The target is gacA, a Rho GTPase-activating protein from Dictyostelium discoideum.

Target sequence, possibly a single domain: MGSSSSKSSSSVTVASSIDYKAKPTIDELGTSNYSGGLEVSKNLLDFNLGEKPCPLKSVVQDQFTISNSSKTKLKFHFEPLQPKEFQLSFSPTSGSLDKGKSKTIKVKLMVNQKINTNHKVVLRVEGGASHFLTVKIRCETGVFGVDPNTLEHVEDEGFRVPYILALMKRSLIDNGGLQQEGIFRLAGEQTEIKRLKEAMNRNDFTSSTDINTVASLIKIWYRELPTPILNSIPTEKIFYSTDIDECVQSAKNLPEPQKSLLDWLMHLLLMVSSFSDVNKMTAQNLAIVVAPNLYDVSSSNPMEGLVLSQKCVQFLHNVLSHKVAVHKRESVAYEVLS

Starting binder, a 123-residue nanobody: QVQLVETGGGLVQPGGSLRLSCTASGFTFSSYWMNWVRQAPGKGLEWLSSISGSGGSTYYADSVKGRFTISRDNAKNTLYLQMNSLQPDDTAVYFCARGETRSSGWTYYFEYWGQGTQVTVSS

This is the structural model for those sequences.
């Protein structure tokens, strides 16, 4: 307490005003590991140790130790904070620490949305200067525009996919999406798309009656992938193969997670196309509106881009038509055997 | 709110002509490529023609090249399709669609579509 701790606006109940050596100059909240005899083992809580961003809606933990090196009992508490973007708790939140004693503070963090911040936490000590703790949070991974391997996966009809895809599909089906005329062709309203996308990135989505917005967001999810799922297919096979069996084999040869993501999507489109008498979305129609979201054409020429994009449509149509034909044969075989 | 409204469909005899219009609102029309797409009875969507935002570049499917002409009037926010030498297999619902591209490449796709206008070619 060399310079100003006895002049603090903090309540001071300890009679022993002590001439401590102050470490560096204290800003408003201080950056030192000590405060009038209370020490912290670290003043940085880094929940993103470079390689592993915090996952959404999962609890991550850290801990640190507080120690009382003074000659009196010290009381402490963490100032309350209620950010919307994350939940942060300390256990214990407050207490007393006898002279010479140490205590472990457990820290729990749950991130509710995409955030990259250094959050400041104030540890108040009666009779001393406050400690300033930095909580470094990096969760840049909403559910859009991220490597799908970083997302929580679920089982959906035999496919393991990011949970947000399963939620969007459930929302479509529960709200009559399979019978919606023009599904996947008609776009949602841009304001509503933005609103729901932000809610999904905050993990605040379970369902919406806005069928066209949810369908748009499924397409946007694929379109915003860092690597479009069909881009690992050789150019000559995706753009110039006219053989359905070659297209199907190319799709089967995709590495994970691209293969599972494609198969899941093809199954959803199969279900939609089975209602084409009502929704007017045949396998061809679906290929036209969906395929451009699955491949990014490298061309500096708009005409070449248009032609190649249409070749990608034909590729996807071949794959989807094959799945439709297989499904019909399996359905007939099941009925005969049962 | 992006809106596209097609008009000008109807019944026409083989060999006849028809001009379709698509009125656009809710976006800067001149900034986007525009397209015509049709769906014949019992068939899938068929792309027909594209036009650049300025109108300087036009493209046609082989099935309509020489018979159909795409144009636009940016002052009126209106896209046109002039259809000549119409035949019974041109019978379809005709849609206009706004062209989109990905920021990292030239993947050309259609996010916003009109409700379509019916064209019937029969004697």
């Amino acid at each position: 307490m060399g310079s100003s701790s006895s002049k603090s606006s903090s309540s001071v109940t300890v009679a022993s005003s002590i001439d401590y050596k102050a470490k560096p100059t204290i800003d408003e909240l201080g950056t030192s590991n000590y405060s009038g005899g209370l020490e912290v083992s670290k003043n940085l809580l880094d929940f993103n140790l470079g390689e592993k961003p915090c996952p959404l809606k999962s609890v991550v933990q850290d801990q640190f130790t507080i120690s009382n090196s003074s000659k009196t009992k010290l009381k402490f508490h963490f100032e309350p904070l209620q950010p919307k973007e994350f939940q942060l708790s300390f256990s214990p939140t407050s207490g007393s620490l006898d002279k010479g004693k140490s205590k472990t503070i457990k820290v729990k963090l749950m991130v509710n949305q995409k955030i990259n911040t250094n959050h400041k936490v104030v540890l108040r000590v009666e009779g001393g200067a406050s400690h300033f703790l930095t909580v470094k949070i990096r969760c840049e991974t909403g559910v859009f525009g991220v490597d799908p391997n970083t997302l929580e996966h679920v089982e959906d009809e035999g496919f393991r996919v990011p949970y947000i895809l399963a939620l969007m599909k459930r929302s479509l089906i529960d709200n009559g999406g399979l019978q919606q005329e023009g599904i996947f062709r008609l776009a949602g309203e841009q304001t509503e798309i933005k609103r729901l996308k932000e809610a999904m990135n905050r993990n605040d989505f379970t369902s919406s009656t806005d069928i066209n917005t949810v369908a748009s967001l499924i397409k946007i999810w694929y379109r915003e992938l860092p690597t479009p799922i069909l881009n690992s297919i050789p150019t000559e096979k995706i753009f110039y193969s006219t053989d359905i069996d070659e297209c199907v084999q190319s799709a089967k040869n995709l590495p994970e997670p691209q293969k599972s993501l494609l198969d899941w999507l093809m199954h959803l489109l199969l279900m939609v196309s089975s209602f084409s008498d009502v929704n007017k979305m045949t396998a061809q129609n679906l290929a036209i509106v969906v395929a451009p979201n699955l491949y990014d054409v490298s061309s500096s020429n708009p005409m070449e881009g248009l032609v190649l994009s249409q070749k990608c449509v034909q590729f996807l149509h071949n794959v989807l038509s094959h799945k439709v034909a297989v499904h019909k044969r399996e359905s007939v075989a099941y009925e005969v055997l049962s | 709110q992006v809106q596209l409204v097609e008009t000008g469909g109807g019944l026409v005899q083989p060999g006849g002509s028809l001009r379709l219009s698509c009125t656009a609102s809710g976006f800067t029309f001149s900034s986007y490529w525009m397209n015509w797409v049709r769906q014949a009875p019992g068939k899938g969507l068929e792309w027909l023609s594209s036009i650049s935002g300025s109108g300087g570049s036009t493209y046609y499917a082989d099935s309509v090249k020489g018979r159909f002409t795409i144009s636009r009037d940016n002052a009126k926010n209106t896209l046109y399709l002039q259809m000549n030498s119409l035949q019974p297999d041109d019978t379809a619902v005709y849609f206009c669609a706004r062209g989109e591209t990905r920021s990292s490449g030239w993947t050309y796709y259609f996010e916003y579509w009109g409700q379509g206008t019916q064209v019937t070619v029969s004697s």

The site on gacA spans helices bearing Arg223, Pro292 and Leu306, and loops around Arg185 and Asp296. The nanobody engages it mainly through CDR3. Numbering is sequential along each chain. Every structure and binding outcome here is computed, and none is measured. Each step modifies the incumbent, the best design so far.

## Step 1

Suppose E100Y, T107F and Y109D are present. Is this a poorer binder?

Yes, it is predicted to be far poorer, with no reliable pose. In the incumbent, Thr107 hydrogen-bonds to the target's Asp296 loop, Tyr109 lies against target Arg223 and Pro292, and Glu100 has no steady partner. Losing the Tyr109 ring may hurt, but the effects cannot be separated.

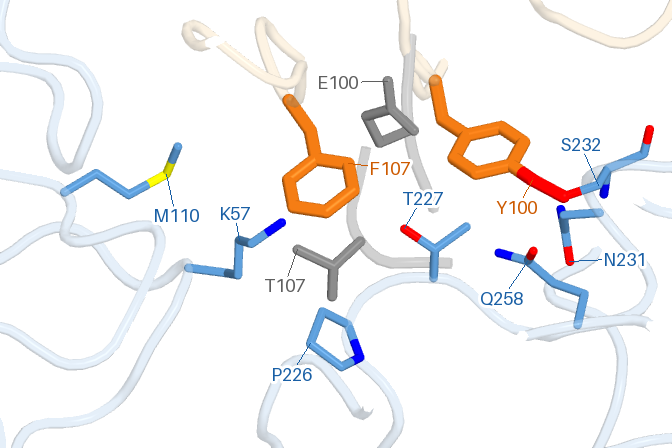
T107F and E100Y, with the old binder overlaid on the new pose, show old side chains in gray, new in orange, and target residues including Pro226 and Asn231 in blue. In every panel, a dashed line is a polar contact in that particular model; some don't hold up in repeat predictions, and the text doesn't count them.

## Step 2

Which way does affinity move with S104K and T107H?

Sharply downward in the prediction, which cannot place the binder confidently. The incumbent's Ser104 and Thr107 both hydrogen-bond to target Asp296, and larger polar replacements may fit poorly there.

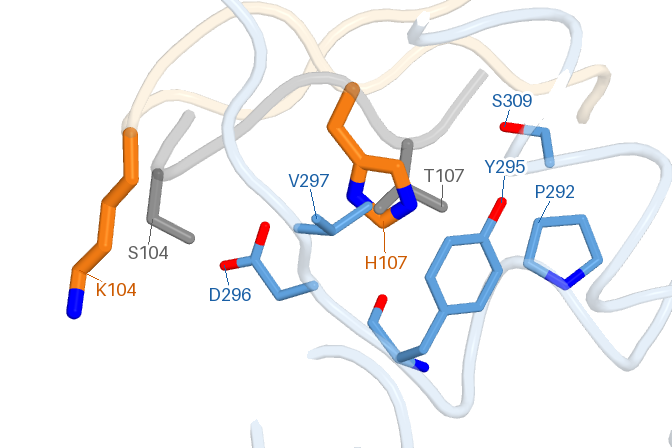
T107H and S104K appear with target Pro292, Asp296 and Val297.

## Step 3

S52Y, E100Y and W106Y: keep or toss?

Toss; predicted binding is far worse and the pose uncertain. Of the replaced binder residues, only Trp106 has steady contacts, with target Val297 and Ser299 through Pro302. Changing it or adding bulk elsewhere could be responsible.

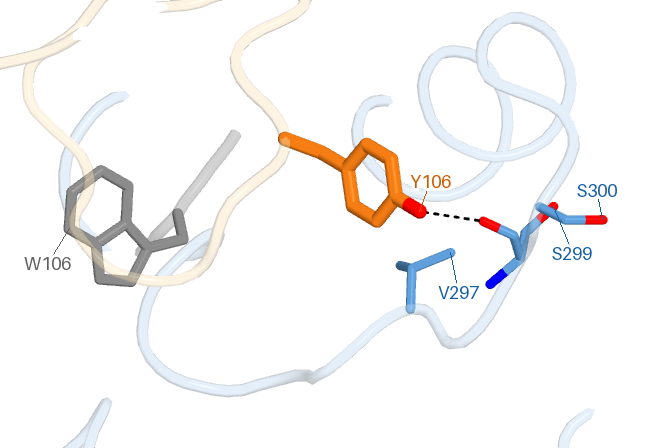
W106Y appears with target Val297, Ser299 and Ser300, the old binder overlaid on the new pose.

## Step 4

Do S50V and T107F hold the target more firmly than the incumbent does?

Yes, modelled binding is firmer, and this becomes the incumbent. Binder position 107 trades threonine's hydrogen bonds for broader packing against target Pro292, Val297, Leu308 and Ser309. Binder Val50 makes no steady contact, so a ring filling a largely nonpolar pocket is the likelier explanation, though neither substitution is tested alone.

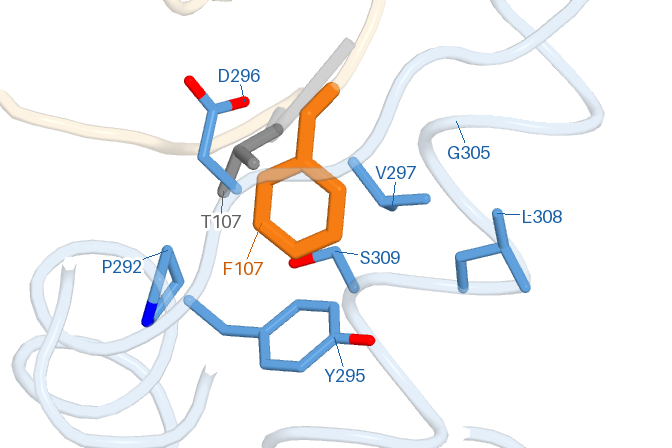
T107F appears with target Pro292, Val297, Leu308 and Ser309.

## Step 5

Suppose the binder carries R102Y and E111I. Does it bind more weakly?

Yes, far more weakly by prediction, without a dependable pose. Binder Arg102 forms a salt bridge with target Asp296, while binder Glu111 pairs with target Lys219 and Arg223. Neutral replacements remove this charge matching, a plausible cause.

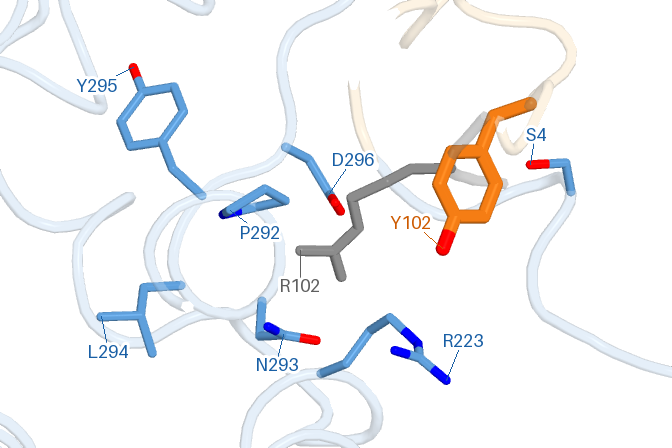
R102Y appears with target Arg223, Pro292 and Asp296.

## Step 6

Where does affinity go with T28E, W106Y and F110W?

Nowhere much in the model, so the incumbent stays. Binder Tyr106 retains target Ser299 but loses Asn301 and Pro302, while binder Trp110 packs against target Leu306, which phenylalanine only grazes. These changes may offset each other. Binder position 28 remains unengaged.

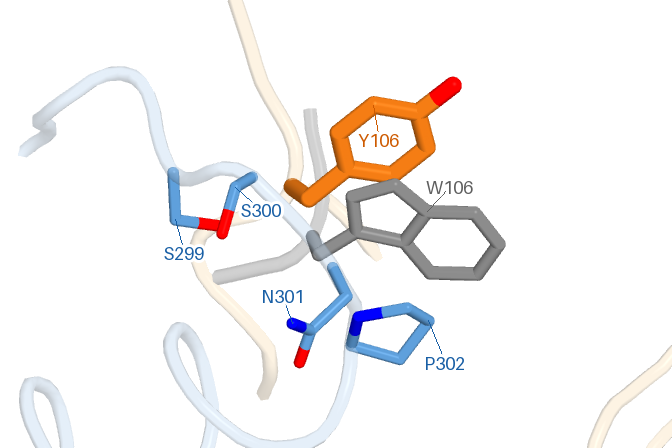
W106Y appears with target Ser299 through Pro302.

## Step 7

V50S, R98K and F110W: keep or toss?

Toss; predicted binding is probably worse. Binder Trp110 reaches target Ile288, Pro292 and Ser309, while binder Tyr112 loses its hydrogen bond to target Gln190. Binder positions 50 and 98 make little or no contact either way. The contacts leave the result unexplained.

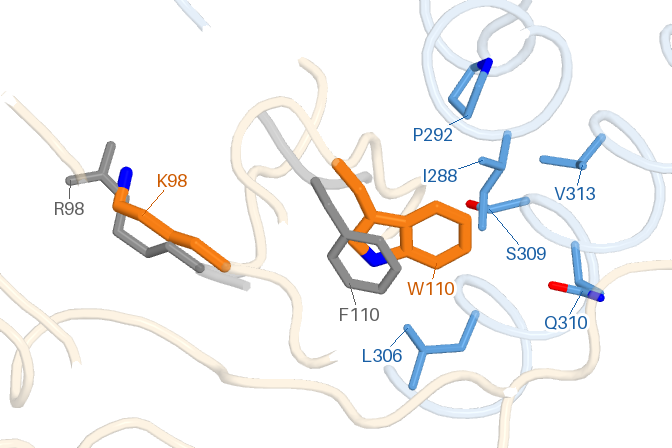
F110W and R98K appear with target Ile288, Pro292 and Ser309.

## Step 8

Does W106R leave the target more firmly bound?

No, less firmly, according to the prediction. Binder Arg106 gains a salt bridge to target Asp296 and a hydrogen bond to Ser298, but abandons tryptophan's packing against target Ser299, Asn301 and Pro302. Binder Ser104 also loses its bond to Asp296. This loop seems to favor a ring over added charge.

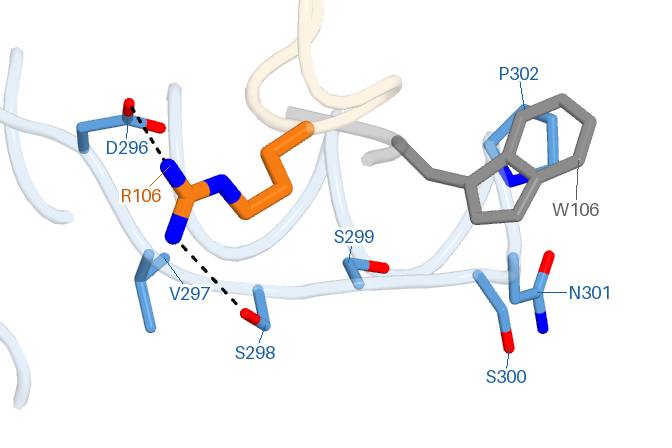
W106R appears with target Asp296 through Pro302.

## Step 9

Suppose W106Y and Y109W are present. Does binding suffer?

No, it is predicted to improve, and both carry forward. Binder Tyr106 lies along target Ser300 through Pro302 and gains a backbone hydrogen bond with Ser299. Binder Trp109 keeps the packing against target Arg223 and Pro292 but loses tyrosine's hydrogen bond. The framework also gains hydrogen bonds to target Lys280 and Gln284, so the benefit may involve a shift in seating.

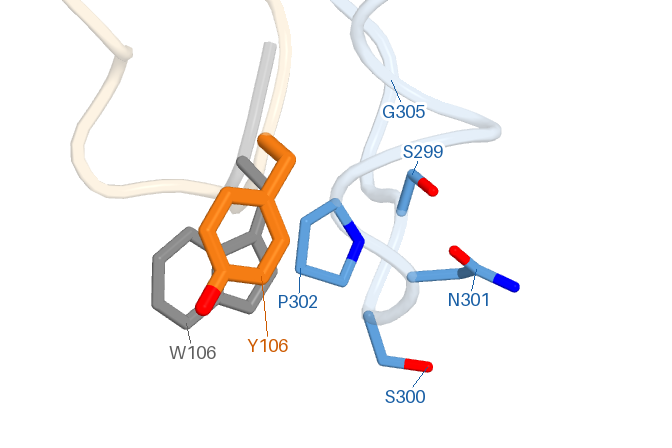
W106Y appears with target Ser299, Pro302 and Gly305.

## Step 10

In which direction do Y106T, F107H and Y112S move affinity?

Far downward, as modelled, with no trustworthy pose. The binder gives up rings lying against target Pro302 (Tyr106) and target Ala187 and Gln190 (Tyr112). Histidine also brings polarity to the ring facing target Val297, Leu308 and Cys312. Any of these could contribute.

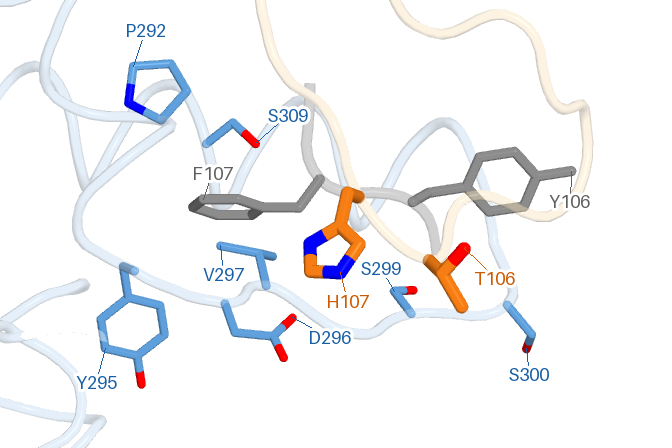
F107H and Y106T appear with target Pro292, Val297 and Ser299.

## Step 11

Y108F, W109Y and F110W: keep or toss?

Keep; predicted binding improves, giving a new incumbent. Binder Phe108 preserves tyrosine's contacts, including target Leu306, suggesting the hydroxyl is dispensable. Binder Tyr109 regains its hydrogen bond to target Arg223, although binder Glu111 loses its salt bridge there. Binder Trp110 adds target Pro292 to the existing Ile288 contact. Since F110W accompanies no gain in steps 6 and 7, any benefit may depend on its neighbors.

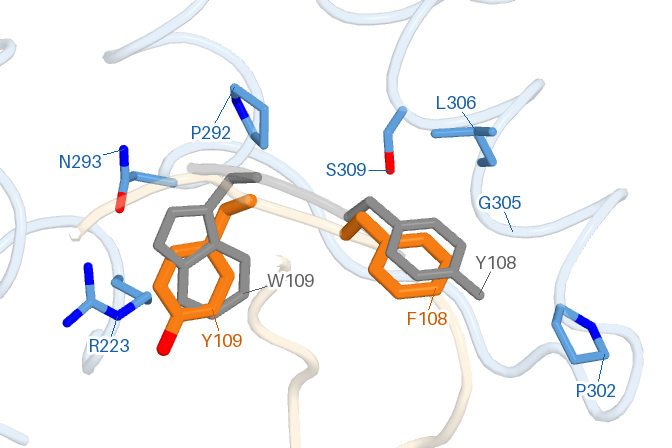
Y108F and W109Y appear with target Arg223, Pro292 and Leu306.

## Step 12

Is the target held more firmly with S31D, V50I and S104T?

Yes, slightly, in the prediction, and all three carry forward. Binder Asp31 has no steady partner, Ile50 only brushes target Leu306 where valine packs, and binder Thr104 loses serine's hydrogen bonds to target Asp296 and Ser298. These contacts do not explain the gain.

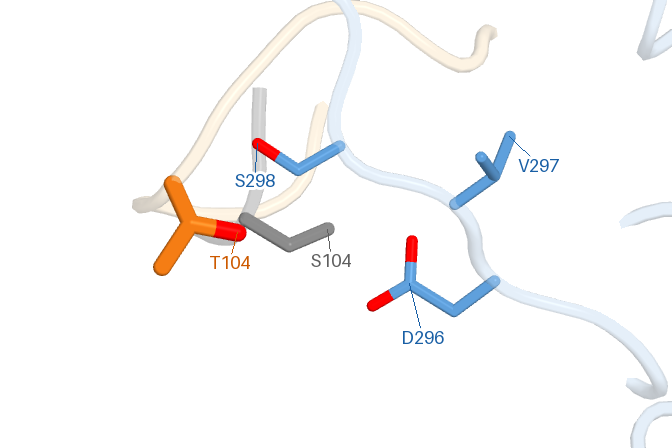
S104T appears with target Asp296, Val297 and Ser298.

## Step 13

Suppose T104H and W110L are introduced. Is the binder poorer?

Yes, it is expected to bind less well. Binder His104 gains a backbone hydrogen bond to target Ser298, but binder Leu110 loses tryptophan's hold on target Ile288 and Pro292. Leucine may be too short, though histidine could share responsibility.

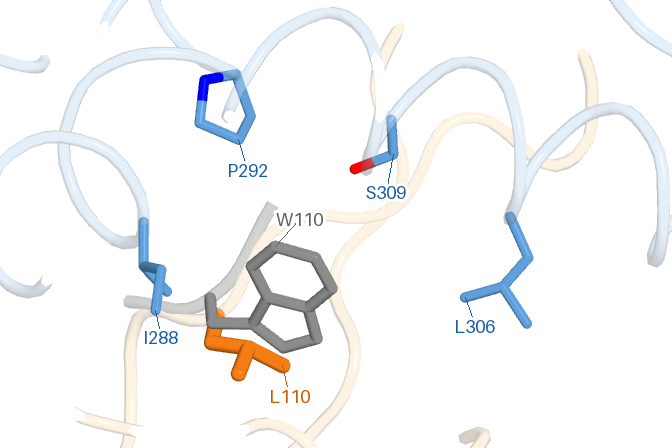
W110L appears with target Ile288, Pro292, Leu306 and Ser309.

## Step 14

Which way does D31Y shift affinity?

Predicted affinity stays about level, and the incumbent remains. Neither side chain at this CDR1 position steadily touches the target, so the ring apparently has nothing to pack against.

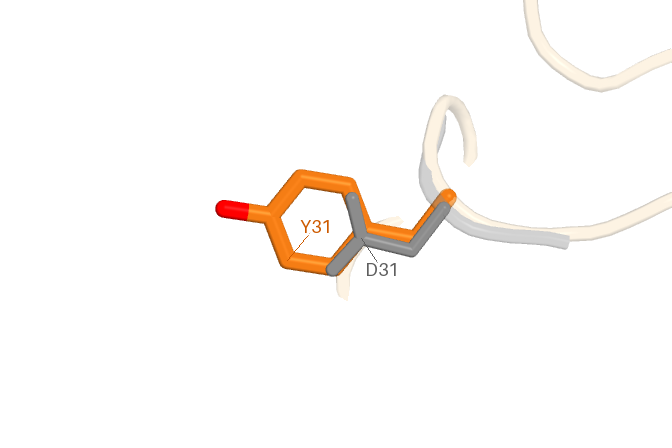
D31Y appears with no target residue close enough to draw.

## Step 15

T28E and D31S: keep or toss?

Either; computed binding is essentially unchanged, so the incumbent stands. Both CDR1 positions lack steady contacts before and after, which may explain why moving a negative charge between them matters little.

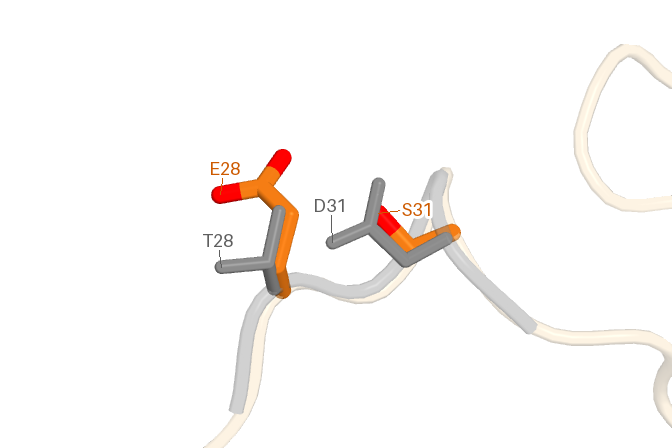
T28E and D31S appear without nearby target residues.

## Step 16

Does D31S alone give a firmer hold?

No, the predicted hold is about as firm, and the incumbent keeps Asp31. Serine is equally unengaged. This reversal suggests that the slight gain in step 12 comes from V50I, S104T or both.

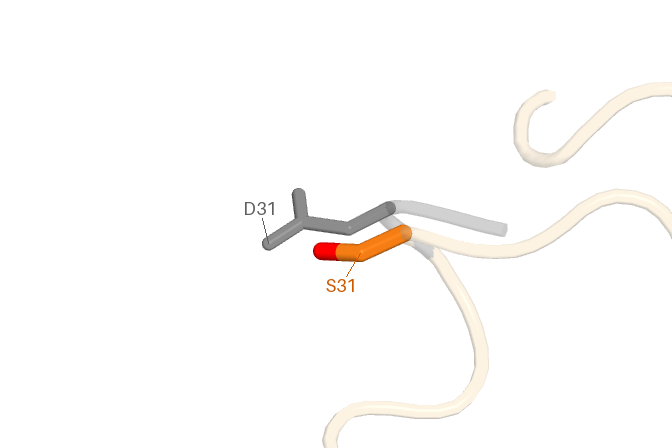
D31S appears with no target residue in range.

## Step 17

Suppose Y106T, W110S and E111S are present. Does binding weaken?

Yes, greatly in the prediction, and no convincing pose emerges. Small side chains replace the binder's rings against target Pro302 and Ile288, and binder Glu111 is no longer there to bond with target Ser216 and Lys219. Lost packing and charge pairing may both contribute.

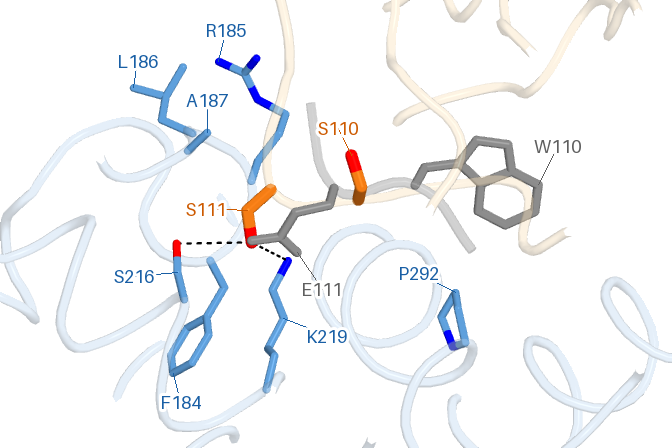
E111S and W110S appear with target Ala187, Ser216, Lys219 and Pro292.

## What the predictions favor

The best design comes from step 12 and is predicted to bind far better than the start, with a confidently modelled interface. It carries S31D, S50I, S104T, W106Y, T107F, Y108F and F110W.

Final sequence: QVQLVETGGGLVQPGGSLRLSCTASGFTFSDYWMNWVRQAPGKGLEWLSIISGSGGSTYYADSVKGRFTISRDNAKNTLYLQMNSLQPDDTAVYFCARGETRSTGYFFYWEYWGQGTQVTVSS

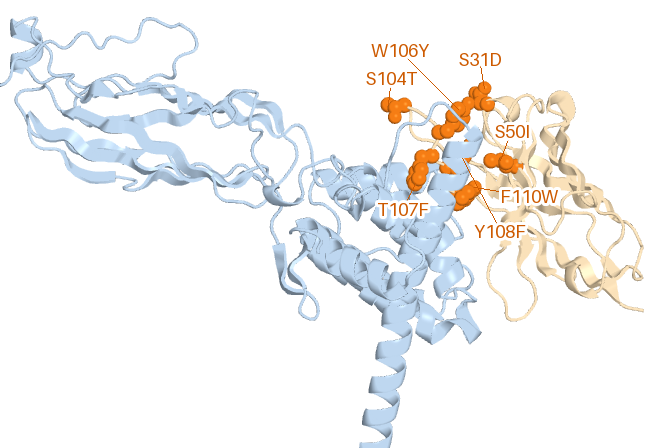
The final complex shows the target in pale blue and the binder in pale orange, with side chains that differ from the start as orange spheres.

The predictions favor an aromatic CDR3 stretch flanked by charges. Binder Tyr106 follows target Ser299 through Pro302, and binder Phe107 fills the pocket around target Val297, Leu308 and Cys312. The binder's Phe108, Tyr109 and Trp110 cover target Leu306, Arg223 and Ile288, respectively. On either side, the binder's positive Arg102 meets target Asp296, and its negative Glu111 meets target Lys219. Binder Tyr112 and framework Leu45, Trp47 and Trp113 extend the packing, while the substitutions tried at positions 28 and 31 matter little.

The clearest thing to avoid is arginine at binder position 106. On evidence from combined substitutions, the predictions also disfavor histidine at 107, replacing the CDR3 rings with small or nonaromatic side chains, and neutralizing Arg102 and Glu111.